# Designing a nanobody against the UPF0248 protein Arcpr_0226

Target, Arcpr_0226 from Archaeoglobi: MKIKEILDKFKWHPNYDISKVTVVYIDRPKGFSEIRGDEIEKAGYKFLYLKSGLMIPVHRVVEIRYDKEVVWRKGDVEKQV

Starting nanobody (VHH): EVQLVESGGGLVQAGGSLGLSCSASGLVFILYNMGWYRQAPGKQREFVARITDGDRINYADTVKGRFTISRDNAKNTVYLQMNSLKPEDTAVYYCSSRLGTREPYWGQGTLVTVSS

Folding the sequences together gives this model.
């Protein structure tokens, strides 16, 4: 599932709270930075557009969590059985 | 902790119907692909039905037209309606949940016995 589709499900689904989403991305000065789902104005296929005006390239995203569950991680490989 | 709990198994006569359900907890259900597999004695576990997080549905050829999978995202539950049951449908039925390409979670199974 693409990152945009995941974030849009949390944004629009009545049983989920976008403010419980954490997005972890590569940030050059610090290595990694976190943003909350409610800081995102719009999720695109190539960029996340923040309410601050910042644009984060989707390819820099390394992890998405909902509450404590990691729901997406860059480079995940399915292991059989 | 993720738990999948199947229910609704039992004994039914050939030609009859039976509904299975699987209740999921400890996961963000709307993102998971849900499925049903079955294993008859002495056989390998086989695919029965799958419903994706986007509601795309697939069936094994042996059950098409007789079985219907559905999901209720508000109840964190997936269902399998089994109609026109045959003795060869006798098996332990397992619920599965999978997030993307990750290893699936499995339930403990529920026994379905179809008598002739």
């Amino acid at each position: 599932m693409k990152i945009k589709e995941i974030l849009d499900k949390f944004k629009w689904h009545p049983n989920y709270d976008i403010s419980k989403v954490t997005v972890v991305y590569i940030d050059r000065p610090k290595g990694f930075s976190e943003i909350r789902g409610d800081e995102i104005e719009k999720a695109g296929y190539k960029f996340l557009y923040l309410k601050s005006g910042l644009m984060i390239p989707v390819h820099r995203v390394v992890e998405i969590r909902y509450d404590k569950e990691v729901v997406w991680r860059k480079g995940d490989v399915e292991k059989q059985v | 902790e993720v738990q999948l709990v199947e229910s609704g198994g039992g004994l039914v006569q050939a030609g009859g119907s039976l509904g299975l359900s699987c209740s999921a907890s400890g996961l963000v259900f709307i993102l998971y692909n849900m499925g049903w597999y079955r294993q008859a004695p002495g056989k390998q576990r086989e695919f029965v039905a799958r419903i994706t997080d986007g509601d795309r549905i697939n069936y094994a050829d042996t059950v098409k037209g007789r079985f219907t999978i559905s999901r209720d995202n508000a109840k964190n539950t997936v269902y399998l309606q089994m109609n026109s049951l045959k003795p060869e449908d006798t098996a332990v039925y397992y619920c599965s949940s999978r997030l993307g390409t990750r290893e699936p979670y499995w339930g403990q199974g529920t026994l379905v016995t179809v008598s002739s």

The site spanned the target's Met1, a helix bearing Lys9 and Phe10, the loop after it, the strands around Tyr66–Arg73 and the tail ending at Val81. Numbering is sequential along each chain and follows no antibody scheme. Each swap was made in the binder, on the best design so far, called the current lead. All structures, gains, losses and ties were computed rather than measured.

## 1. Asp53Ala/Glu103Arg

Asp53 in CDR2 touched target Met1 and hydrogen-bonded to Lys9 through the backbone, while Glu103 in CDR3 grazed Glu78 and Val81. The variant was predicted to bind about as well as the starting design, which remained the lead. Ala53 kept the backbone bond but lost Met1, Arg103 found no lasting partner, and binder Ile30 gained contact with Lys9.

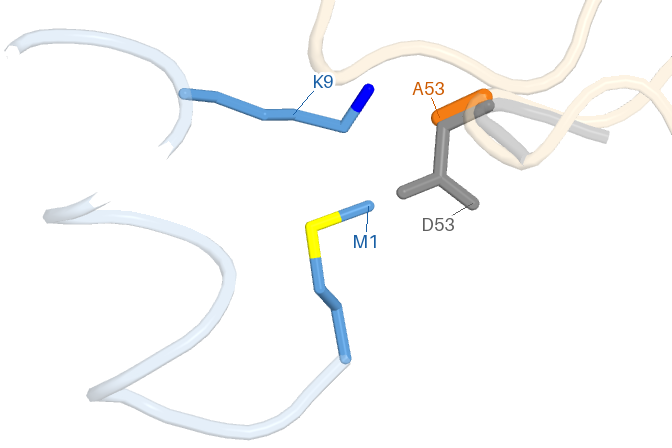
Asp53Ala beside Met1 and Lys9, with the old side chain gray, the new one orange and target residues blue. Dashes in these pictures mark polar contacts in a single prediction; only those that persist from model to model count as bonds in the text.

## 2. Tyr32His

Tyr32 in CDR1 hydrogen-bonded to target Glu69. With histidine, the modelled interface became weaker. No reliable pose emerged, so it is only a guess that the shorter side chain met the glutamate less well.

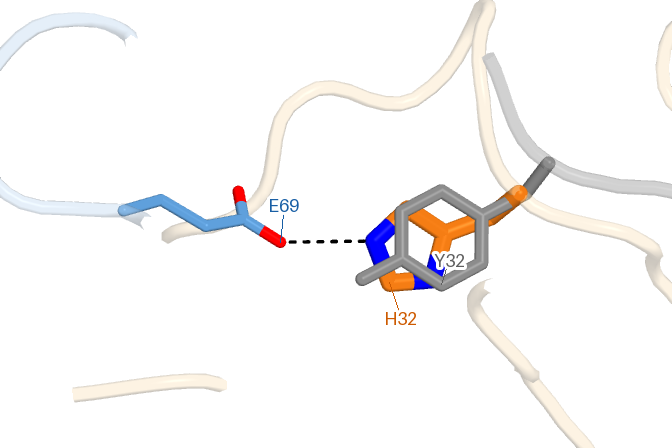
Tyr32His beside target Glu69.

## 3. Ile30Gln

Ile30 in CDR1 lay against target His13 and Tyr16. Predicted affinity fell sharply, and the variant could not be placed with confidence. A polar amide probably suits these rings less than a branched hydrocarbon does.

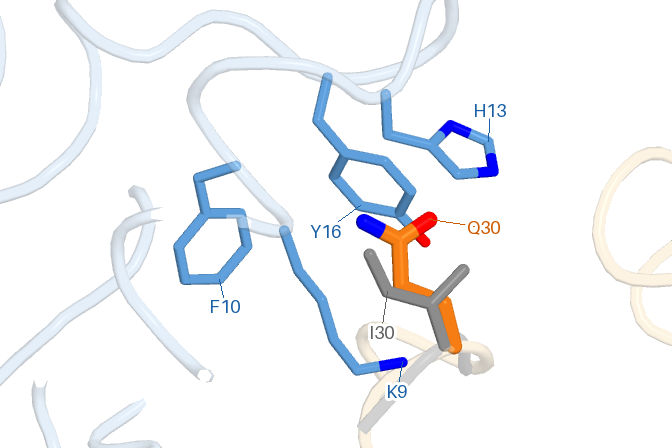
Ile30Gln, overlaid on the earlier design's pose, with target Lys9, Phe10, His13 and Tyr16.

## 4. Leu27Arg

Leu27 in CDR1 only brushed target Glu69. The variant was predicted to be a far worse binder than the current lead, and its pose was uncertain. Leucine's faint contact does not explain so large a loss, though it may help shape CDR1.

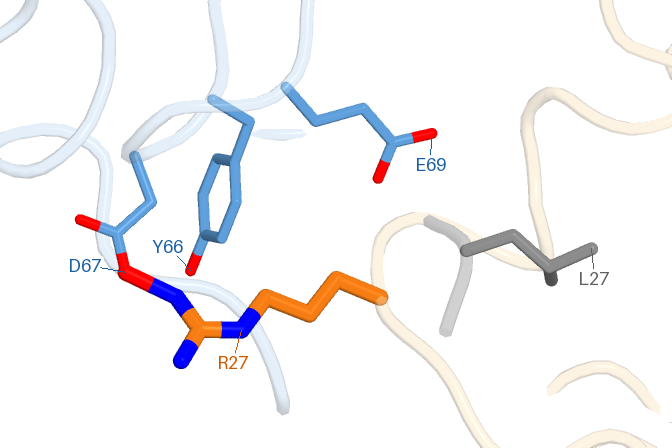
Leu27Arg near target Tyr66, Asp67 and Glu69.

## 5. Gly100Phe/Thr101Asp

In CDR3, Gly100 had no stable contact, while Thr101 touched target Glu78 and hydrogen-bonded to its backbone. The modelled interface became much stronger, and this variant became the current lead.

Phe100 nestled among target Met1, Trp72, Asp76, Val77 and Glu78. Asp101 formed a backbone-to-backbone hydrogen bond with Val77 and touched Val77 and Lys79, despite sitting near the like-charged Asp76. Binder Arg98 and Arg102 also settled against Lys79 and Arg73, respectively. Filling empty space with a ring plausibly helped, but neither swap was made alone, so the credit cannot be divided.

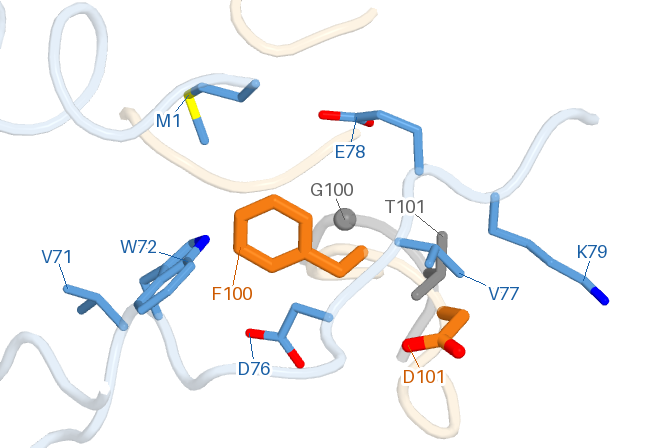
Gly100Phe/Thr101Asp with target Met1, Val71, Trp72 and Asp76–Lys79.

## 6. Phe100Tyr

Phe100 sat between target Met1, Trp72 and the start of the tail. Adding a hydroxyl lowered predicted affinity. Tyr100 hydrogen-bonded to the Val71 backbone but lost Met1 and Val77. Binder Leu31 also lost Ile6, and Asp53 lost its backbone bond and a salt bridge to Lys9. The new bond apparently came at the expense of nonpolar fit.

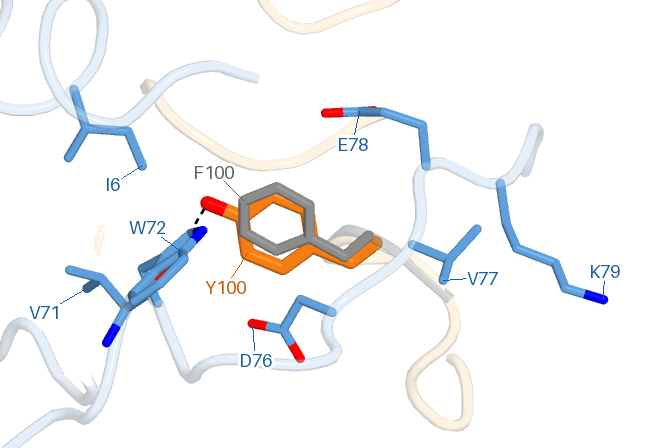
Phe100Tyr among target residues including Val71, Trp72 and Val77.

## 7. Ser96Thr

Ser96, at the base of CDR3, had no persistent target contact. The variant was predicted to be a better binder and took over as the current lead. Thr96 reached the target's terminal Val81, and binder Arg98 gained a hydrogen bond to the Gln80 backbone. The extra methyl group probably helped seat the tail.

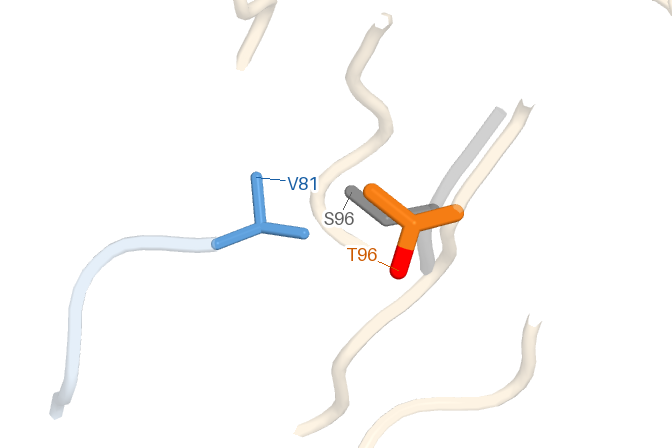
Ser96Thr beside target Val81.

## 8. Gly35Met

Gly35 in CDR1 made only glancing contact with target Val81. With methionine, the computed interface became weaker. Met35 rested against Val81, but binder Asn33 and Thr96 lost that residue, and Arg98 lost its bond to Gln80. The long side chain seems to have displaced the tail.

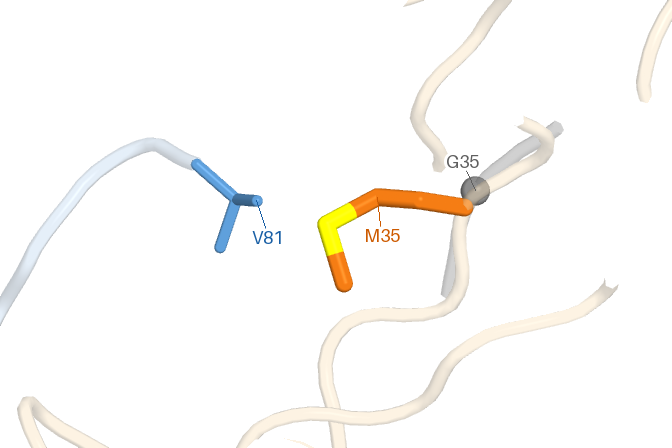
Gly35Met beside target Val81.

## 9. Leu31Val

Leu31 in CDR1 touched target Met1, Ile6, Phe10 and Val71. Predicted affinity rose, making this the current lead. Val31 kept only Met1 and Val71, while binder Asp53 gained close contact with Lys9. The contacts do not readily explain the gain, although a smaller side chain may have eased crowding.

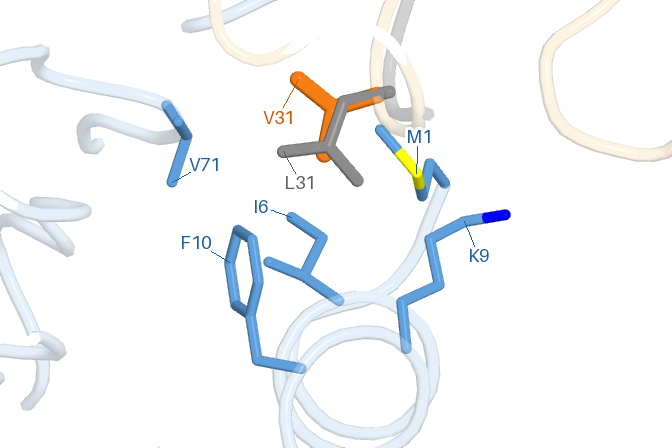
Leu31Val with target Met1, Ile6, Lys9, Phe10 and Val71.

## 10. Tyr32His

In the current lead, Tyr32 both hydrogen-bonded to target Glu69 and lay against it. The variant was predicted to be a worse binder. His32 kept the bond but not the close fit, suggesting that tyrosine's larger ring mattered in both backgrounds.

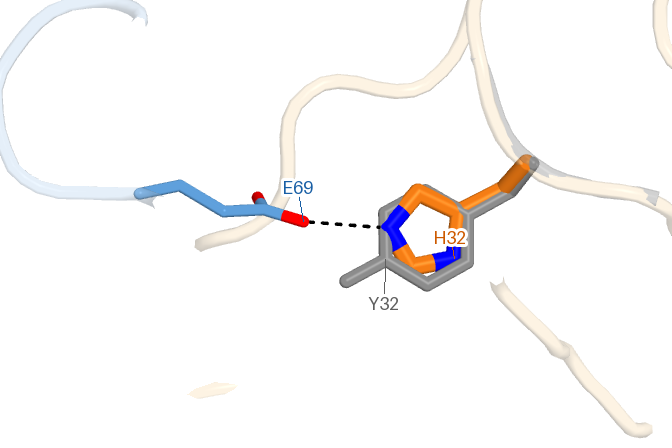
Tyr32His next to target Glu69.

## 11. Leu27Lys

Leu27 still only skimmed target Glu69. The modelled interface weakened with lysine. Lys27 formed a salt bridge with Asp67, binder Ile30 gained a backbone bond to Tyr16, and Val31 reached Phe10. However, binder Val28 and Tyr32 both lost their hydrogen bonds to Glu69. A long, positive side chain here may unsettle CDR1, which would also fit the arginine result.

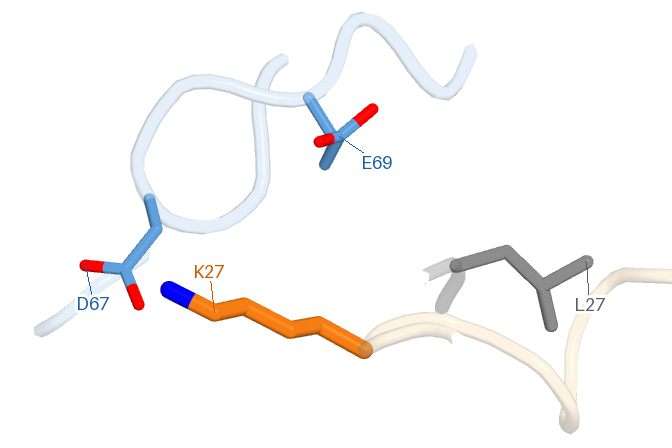
Leu27Lys near target Asp67 and Glu69.

## 12. Arg98Met

Arg98 in CDR3 lay along target Lys79 and Val81 and hydrogen-bonded to the Gln80 backbone, although Lys79 shares its charge. Predicted affinity dropped. Met98 held no steady contact, and binder Arg50 lost its hydrogen bond to Gln80. Arginine's hold on the tail appears to have outweighed any repulsion.

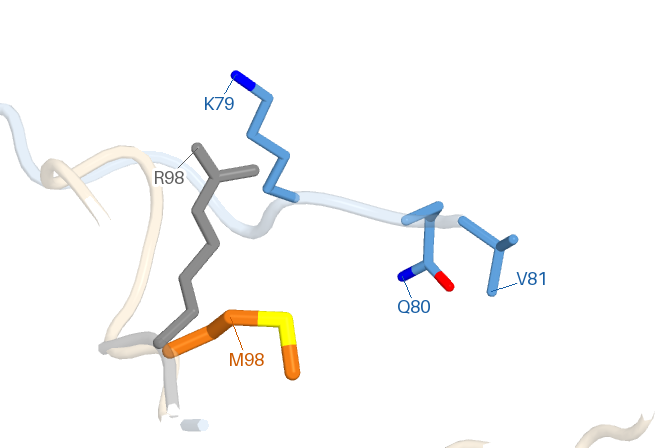
Arg98Met with target Lys79, Gln80 and Val81.

## 13. Asp53Trp/Phe100His

Asp53 touched target Met1 and held Lys9 by a salt bridge and a backbone bond, while Phe100 filled the space beside Trp72. The variant was predicted to bind less well than the current lead.

Trp53 added contacts with Glu5 and Ile6 but gave up the salt bridge. His100 hydrogen-bonded to Asp76, Glu78 and the backbones of Val71 and Lys79, yet lost Trp72 and Val77. Binder Val31 traded Met1 for Phe10. Either swap could have been responsible.

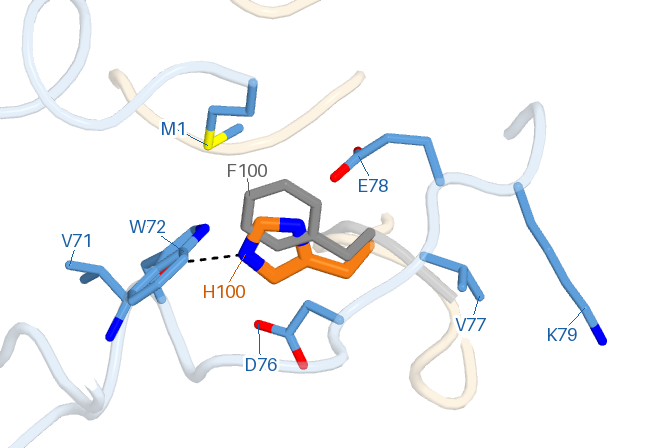
Phe100His with target Met1, Val71, Trp72 and Asp76–Lys79.

## 14. Phe100Tyr

Phe100 retained its target neighbours, including Met1 and Val77, in a lead now carrying Thr96 and Val31. With tyrosine, the computed interface became weaker. Tyr100 again exchanged Met1 and Val77 for a bond to the Val71 backbone. Binder Ile30 gained a backbone bond to Tyr16 and Val31 reached Phe10, but the Lys9 bonds survived this time, pointing to the ring's own lost contacts as the common cause.

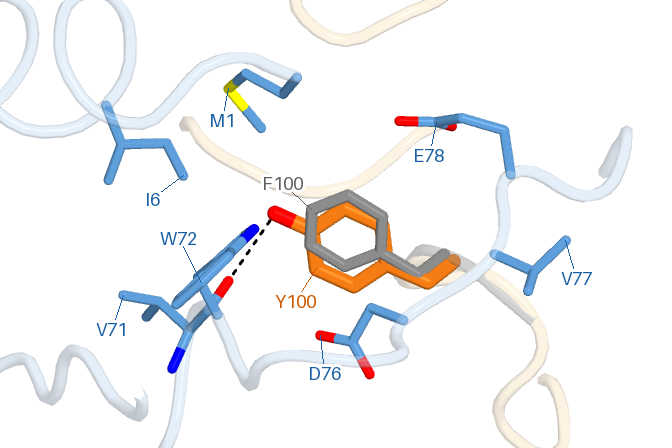
Phe100Tyr among target residues including Met1, Val71 and Val77.

## 15. Phe29Leu/Ile30Asp

In CDR1, Phe29 grazed target Tyr16, while Ile30 rested against Lys9, Phe10, His13 and Tyr16. Predicted affinity fell steeply, and no dependable pose was found. Placing a charge against this largely aromatic patch is a likely cause, in line with Ile30Gln, but Phe29Leu may have contributed.

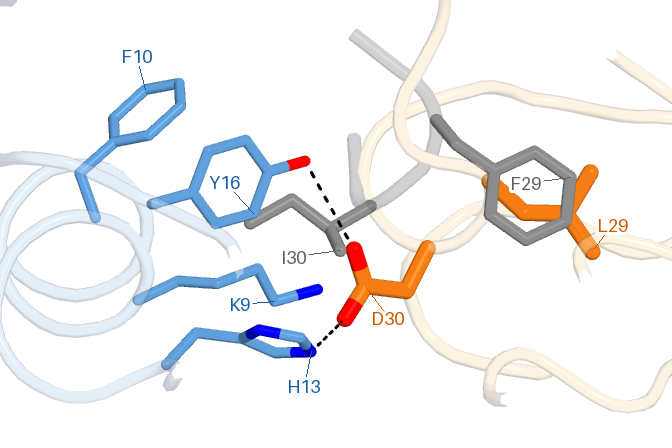
Phe29Leu/Ile30Asp with target Lys9, Phe10, His13 and Tyr16.

## 16. Arg56Thr

Arg56 in CDR2 had no lasting contact with the target. The variant was predicted to be about as good a binder as the current lead, which was retained. Thr56 likewise stayed clear of the target, probably explaining the tie, while binder Ile30 gained a backbone bond to Tyr16 and lost Phe10.

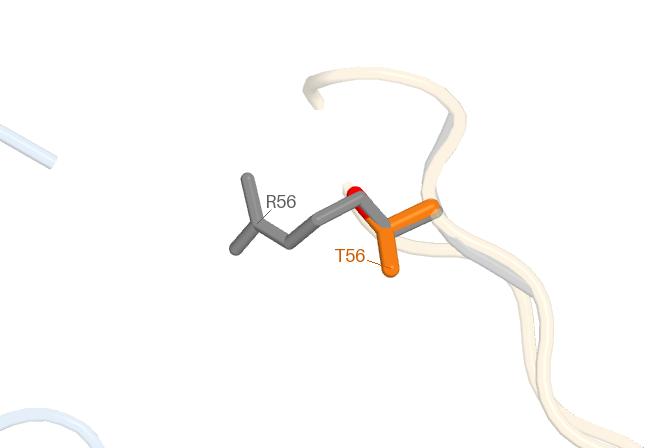
Arg56Thr, with no target residue close enough to be drawn.

## The final design

The best design was variant 9, carrying Leu31Val/Ser96Thr/Gly100Phe/Thr101Asp. It had a confidently modelled interface and was predicted to bind far better than the start.

Final sequence: EVQLVESGGGLVQAGGSLGLSCSASGLVFIVYNMGWYRQAPGKQREFVARITDGDRINYADTVKGRFTISRDNAKNTVYLQMNSLKPEDTAVYYCTSRLFDREPYWGQGTLVTVSS

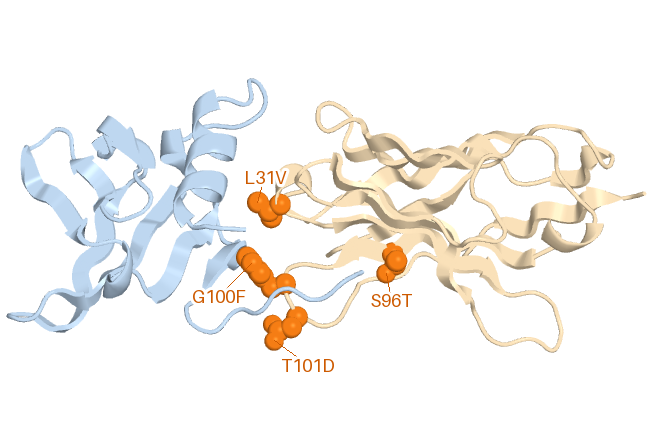
The final complex, with the target pale blue, the binder pale orange and side chains that differ from the start as orange spheres.

## What this target wants from a binder

In CDR1, the predictions favored nonpolar side chains against the target's helix and strand: Val28 at Phe10, Tyr66 and Val71, Ile30 at the aromatic patch, and a compact Val31 at Met1 and Val71. Target Glu69 was best served by Tyr32 and a backbone bond from Val28.

In CDR3, they favored Phe100, introduced with Asp101, beside target Met1, Trp72 and Val77. The tail's end was held by a small, branched Thr96 and a hydrogen-bonding Arg98, supported by Asn33, Tyr37 and Arg50, with Gly35 leaving room. Leu99 on Val71 and the salt bridge from Arg102 to Asp76 also contributed contacts but were never varied.

The predictions argued against positive charge at binder position 27, polar side chains at 30, histidine at 32, bulk at 35, methionine at 98 and a more polar ring at 100. New hydrogen bonds or salt bridges did not pay off when they displaced contacts already in place.